# Substitutions in a nanobody against a histone deacetylase interacting domain

A methionine set among phenylalanines marks the largely helical site on the target, a histone deacetylase interacting domain-containing protein from Brassicaceae. All structures and binding outcomes here are computed predictions, with no affinity measurements behind them.

Target: MDGEGSKPKANIDDAYAYLRTVKDKFHNDHDKYDKFLAIMNNFEARRIDKAHCIIEVRELFKGHQDLISGFNKFLPESLEISCGPT

Starting nanobody: EVQLVESGGGLVQPGGSLRLSCAASGVIIMVIETGWFRQAPGKGREFVATHDKLFFVKRTNYADSVKGRFTISRDNAGNSVYLQMNSLRAEDTAVYYCLFQFLYSSRSPDEYDYWGQGTQVTVSS

Numbering is sequential along each chain and follows no antibody scheme. Each mutant is made from, and compared with, the template, meaning the best design so far. Substitutions are always in the binder.

## p.Val57Ala

Val57 in CDR2 rests against target Asn11 and Ile12. Alanine is predicted to be tolerated, and the template stays. Ala57 keeps both contacts, suggesting that a methyl group suffices here.

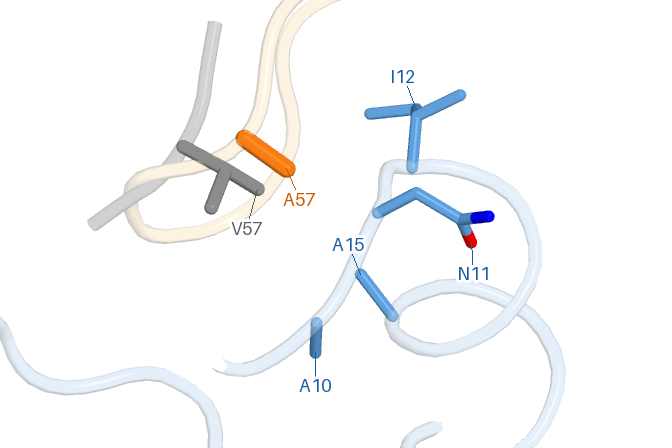
p.Val57Ala beside Asn11 and Ile12, with the old side chain gray, the new one orange and target residues blue. These views use one predicted model apiece and draw its polar contacts as dashes; some don't hold up in repeat predictions, and the text doesn't count them.

## p.Glu33Gly + p.Val57Gly + p.Ser105Lys

Binder Glu33 grazes target Tyr16, Val57 meets Asn11 and Ile12, and Ser105 brushes Asp34. The combination gives a predicted loss and is dropped. The mutant cannot be placed reliably on the target. Two glycines may loosen the loops, but no single substitution can be blamed.

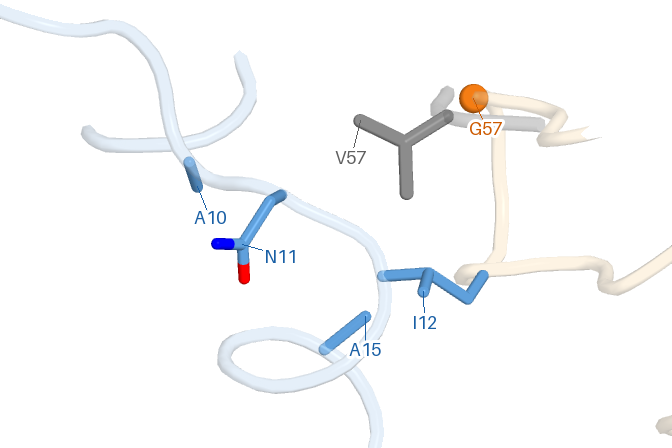
p.Val57Gly near target Asn11 and Ile12, overlaid on the earlier design's pose.

## p.Met30Ile

Met30 in CDR1 lies against target Met40. With isoleucine, predicted binding is essentially unchanged, so methionine stays. Ile30 also reaches Leu37 and Asn41, yet the wider contact brings no evident benefit.

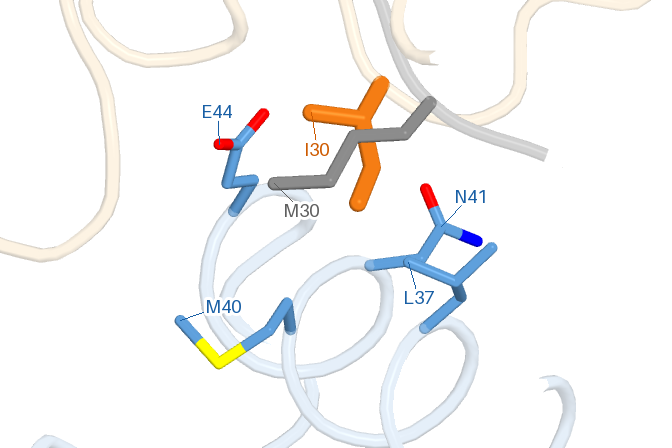
p.Met30Ile with target Leu37, Met40 and Asn41.

## p.Asp110Glu

Asp110 in CDR3 only skims target Lys23. The substitution is predicted to be neutral and is not retained. Glu110 finds no stable partner, so the longer acid apparently gains nothing from the nearby positive charge.

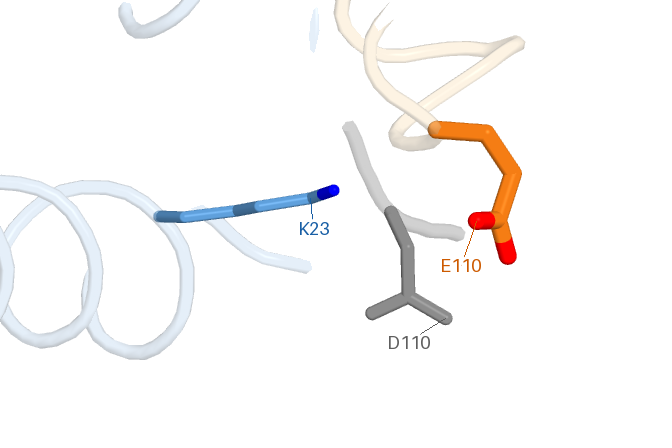
p.Asp110Glu near target Lys23.

## p.Ser105Tyr

Ser105 in CDR3 makes marginal contact with target Asp34. Tyrosine brings neither a predicted gain nor a loss, leaving the template as it is. Tyr105 settles against Asp34, which suggests spare room at this edge.

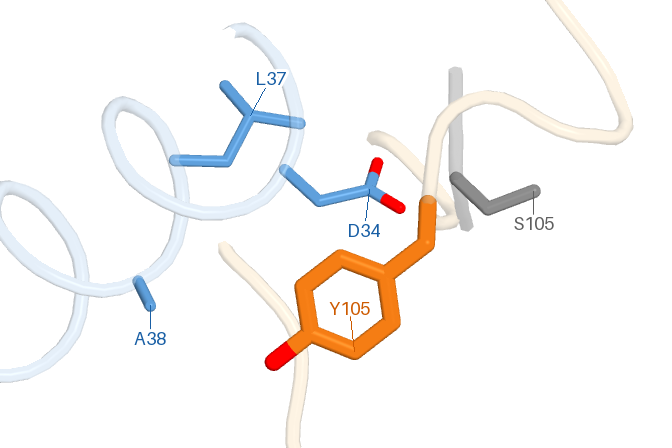
p.Ser105Tyr with target Asp34, Leu37 and Ala38.

## p.Ser106Gly

Ser106 touches target His30 and Tyr33 and hydrogen-bonds to Asp34 through both backbone and side chain. Glycine is predicted to be tolerated but is not adopted. Gly106 keeps only the backbone bond, implying that the hydroxyl is dispensable.

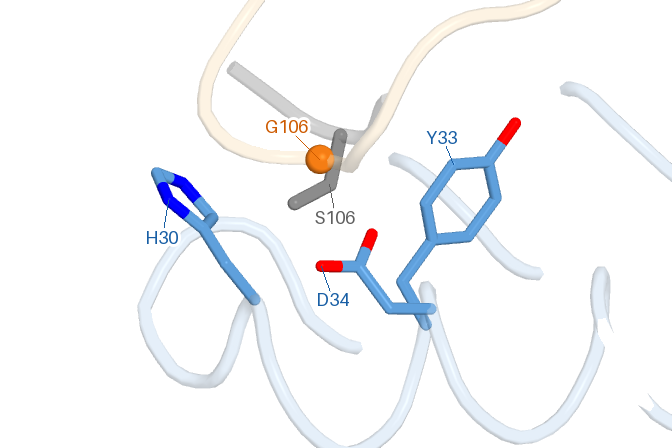
p.Ser106Gly with target His30, Tyr33 and Asp34.

## p.Leu54Val

Leu54 in CDR2 sits on target Ala15 and Tyr16. Predicted binding holds level with valine, and the template stands. Val54 adds Ile12, while binder Phe56 trades Phe71 and Phe74 for Pro76. The loop seems able to adjust around a smaller nonpolar residue.

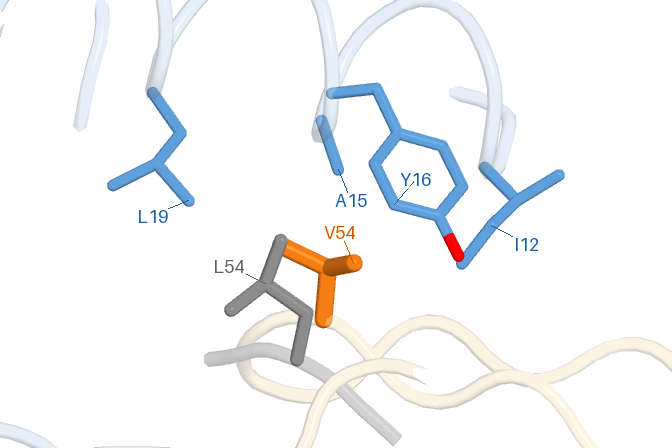
p.Leu54Val among target Ile12, Ala15, Tyr16 and Leu19.

## p.Leu54Asn + p.Leu103Ser + p.Ser106Arg

Leu54 contacts target Ala15 and Tyr16, Leu103 contacts Leu19, and Ser106 binds Asp34 beside His30 and Tyr33. A large predicted loss rules this mutant out. No dependable binding mode emerges. Making two nonpolar contacts polar is a plausible cause, though the bulky arginine could also contribute.

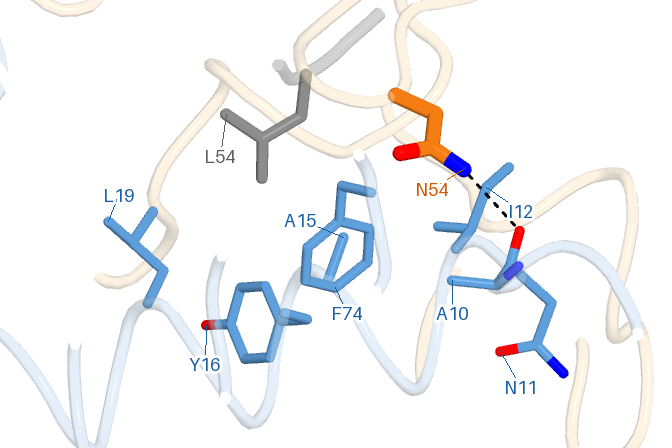
p.Leu54Asn near target Ala15, Tyr16 and Leu19.

## p.Leu54His + p.Phe56Leu + p.Pro109Leu

Leu54 lies on target Ala15 and Tyr16, and Pro109 grazes Lys23. Phe56 nestles among Phe43, Lys50, Phe71, Phe74 and Leu75. The set is predicted to be severely damaging and is discarded. The model finds no convincing placement. Disturbed CDR2 packing may be responsible, but the three effects cannot be separated.

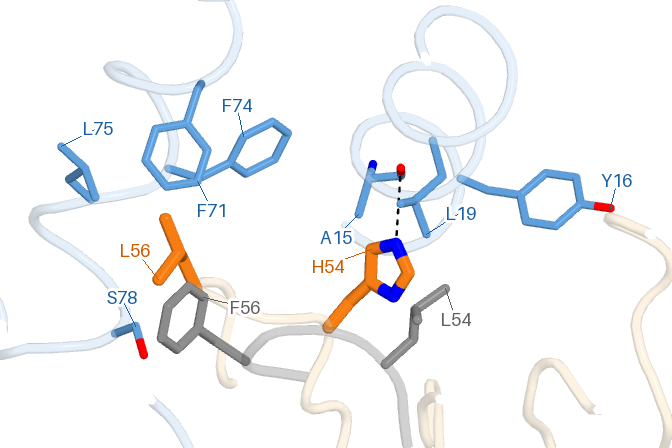
p.Leu54His and p.Phe56Leu with target Ala15, Tyr16, Phe71, Phe74 and Leu75.

## p.Leu103Val

Leu103 in CDR3 leans on target Leu19. Valine makes little predicted difference and is not kept. Val103 has no persistent contact, and binder Ser106 loses its bonds to Asp34. Binder Leu54 now reaches Leu19, perhaps compensating.

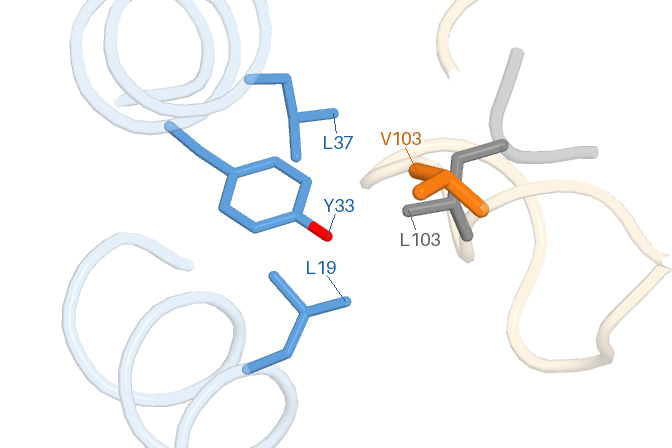
p.Leu103Val with target Leu19, Tyr33 and Leu37.

## p.Ile29His + p.Met30Leu + p.Ser105Pro

Ile29 touches target Leu37 and makes a backbone hydrogen bond to Asn41, Met30 meets Met40, and Ser105 brushes Asp34. Together the substitutions yield a predicted gain, and this mutant becomes the template.

Leu30 spans Met40, Asn41 and Glu44, whereas His29 and Pro105 touch the target only lightly. Binder Leu54 gains Leu19, Val57 gains Phe74, and Ala77 replaces Asn76 against Arg46. Closer seating or a proline-stiffened CDR3 could explain the result, but credit belongs to the set.

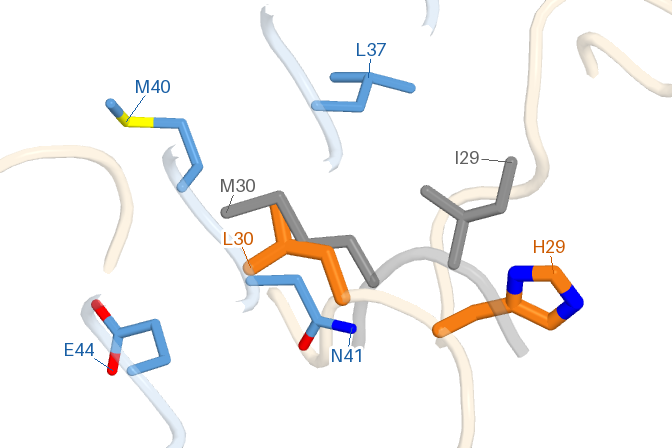
p.Ile29His and p.Met30Leu with target Leu37, Met40, Asn41 and Glu44.

## p.Phe56Tyr

Phe56 occupies the pocket formed by target Phe43, Lys50, Phe71, Phe74 and Leu75. Tyrosine is predicted to be damaging, so phenylalanine remains. Tyr56 keeps Phe43 and Leu75 and adds Pro76, but loses the rest. Its hydroxyl probably fits poorly in this mostly nonpolar space and shifts the ring.

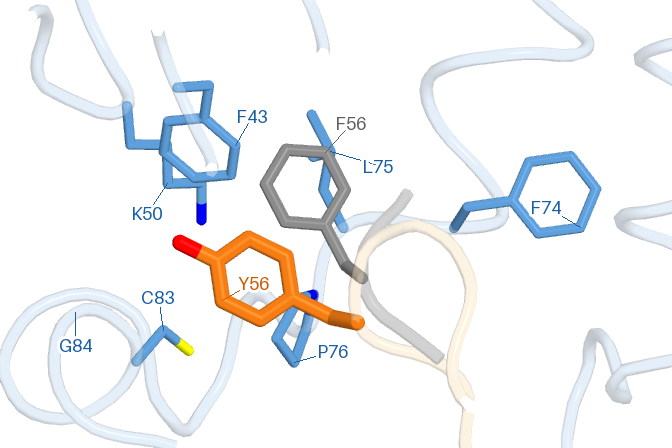
p.Phe56Tyr with target Phe43, Lys50, Phe74, Leu75 and Pro76.

## p.Phe55Met

Phe55 contacts target Ala15, Tyr18, Leu19, Phe36, Met40, Phe71 and Phe74. Methionine is predicted to be advantageous and enters the template. Met55 gives up Leu19 and Met40 in this model, while binder Phe56 gains Cys53. A flexible nonpolar chain may fit between the target's rings more easily and let its neighbor settle.

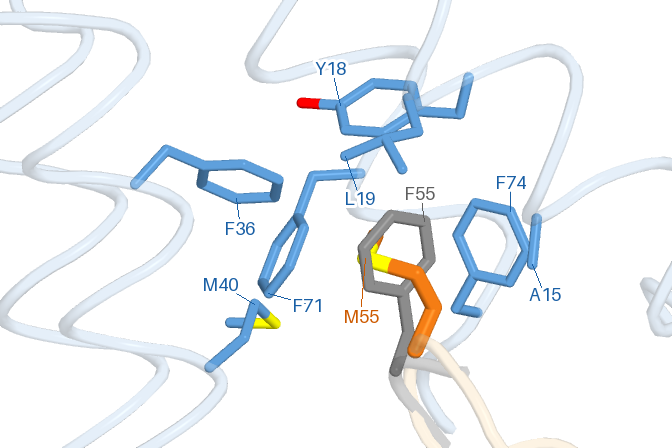
p.Phe55Met among target Ala15, Tyr18, Phe36, Phe71 and Phe74.

## p.Leu54Phe

Leu54 now covers target Ala15, Tyr16 and Leu19. Phenylalanine is predicted to be tolerated, without displacing the template. Phe54 extends to Phe36 and Met40, while binder Met55 exchanges Phe36 for Met40. The two residues appear to redistribute the same surface between them.

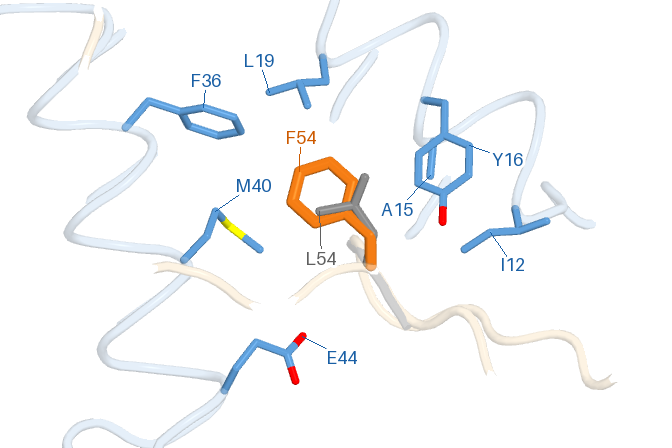
p.Leu54Phe with target Ala15, Tyr16, Leu19, Phe36 and Met40.

## p.Ile32Asn

In the current template, Ile32 in CDR1 scarcely reaches target Tyr16. Asparagine produces a predicted gain and is carried forward. Asn32 both rests against Tyr16 and hydrogen-bonds to it. The amide likely helps by pairing with the tyrosine hydroxyl, which isoleucine's side chain cannot do.

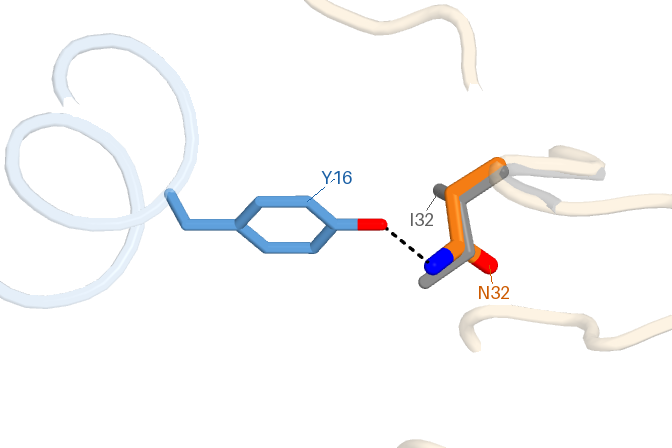
p.Ile32Asn beside target Tyr16.

## p.Asp52Tyr

Asp52 in CDR2 touches target Ile12 and hydrogen-bonds to Tyr16. The predicted loss with tyrosine is large, and aspartate stays. No reliable complex is obtained. The ring may break the bond and crowd a space suited to a short polar group.

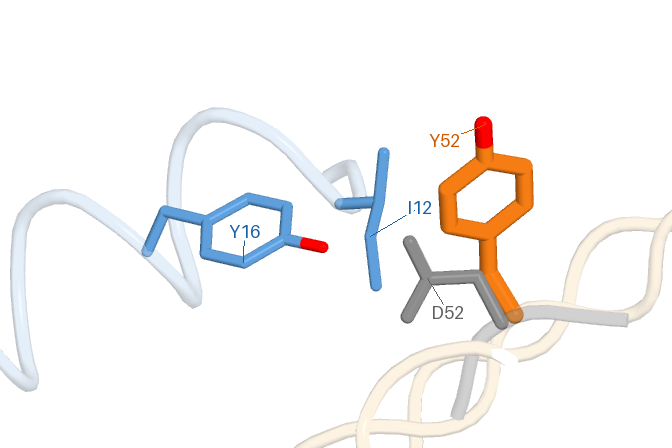
p.Asp52Tyr near target Ile12 and Tyr16.

## p.Phe56Gly

Phe56 now contacts target Phe43, Lys50, Cys53, Phe71 and Leu75. Glycine is predicted to be damaging and is rejected. Gly56 retains only a faint contact with Phe43, and binder Ala77 leaves Arg46. The vacated pocket is the likely cost, along with a more flexible loop.

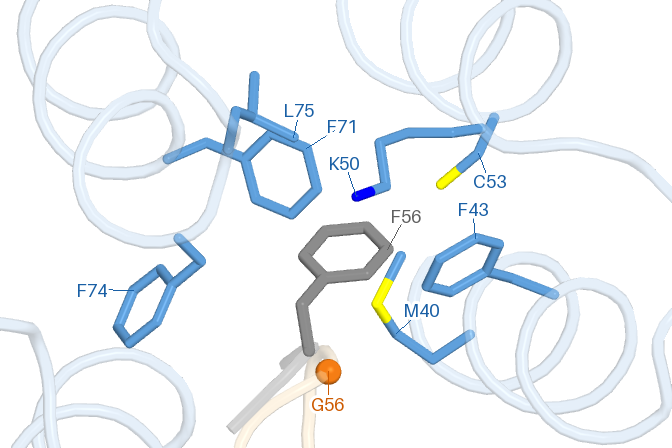
p.Phe56Gly with target Phe43, Lys50, Cys53, Phe71 and Leu75.

## p.Arg59Tyr

Arg59 in CDR2 lies along target Ile12 and forms a salt bridge with Asp13. Tyrosine results in a predicted loss, so the template is unchanged. Tyr59 preserves the Ile12 contact but not the bridge, pointing to the charge as the useful feature.

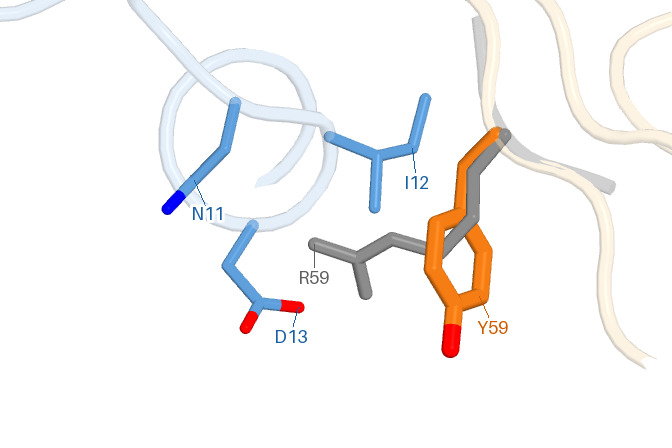
p.Arg59Tyr with target Asn11, Ile12 and Asp13.

## The final design

The best design carries p.Ile29His + p.Met30Leu + p.Ile32Asn + p.Phe55Met + p.Ser105Pro. It shows a large predicted gain over the start, with moderate confidence in the modelled interface.

Final nanobody: EVQLVESGGGLVQPGGSLRLSCAASGVIHLVNETGWFRQAPGKGREFVATHDKLMFVKRTNYADSVKGRFTISRDNAGNSVYLQMNSLRAEDTAVYYCLFQFLYPSRSPDEYDYWGQGTQVTVSS

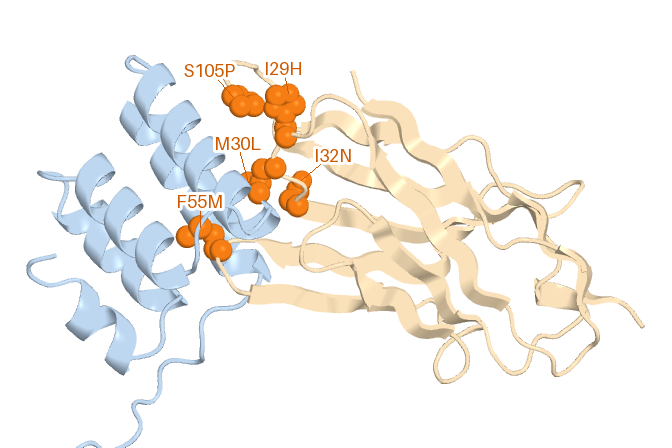
The whole final complex, with the target pale blue, the binder pale orange and side chains that differ from the start as orange spheres.

## What the target wants from a binder

The predictions favor a nonpolar CDR2 tip in the target's aromatic pocket. At binder position 55, flexible methionine is preferred to phenylalanine against Tyr18, Phe36, Phe71 and Phe74. Position 56 favors phenylalanine against Phe43 and Leu75, while position 54 accepts valine, leucine or phenylalanine.

Around this core, the predictions favor matched polar partners: binder Asn32 and Asp52 for target Tyr16, and binder Arg59 for Asp13. Leu30, lying over target Met40, is supported only together with His29 and Pro105. The final model also pairs binder Lys53 with Glu44 and Asp110 with Lys23, though their contributions are not established. Single substitutions at 57 and in CDR3 change little.

The changes to avoid, by these predictions, are a hydroxyl or a missing side chain at 56, a bulky ring at 52 and loss of the positive charge at 59. Polar residues at 54 are suspect, although they appear only in combinations. Extra contacts alone are no assurance of a predicted gain.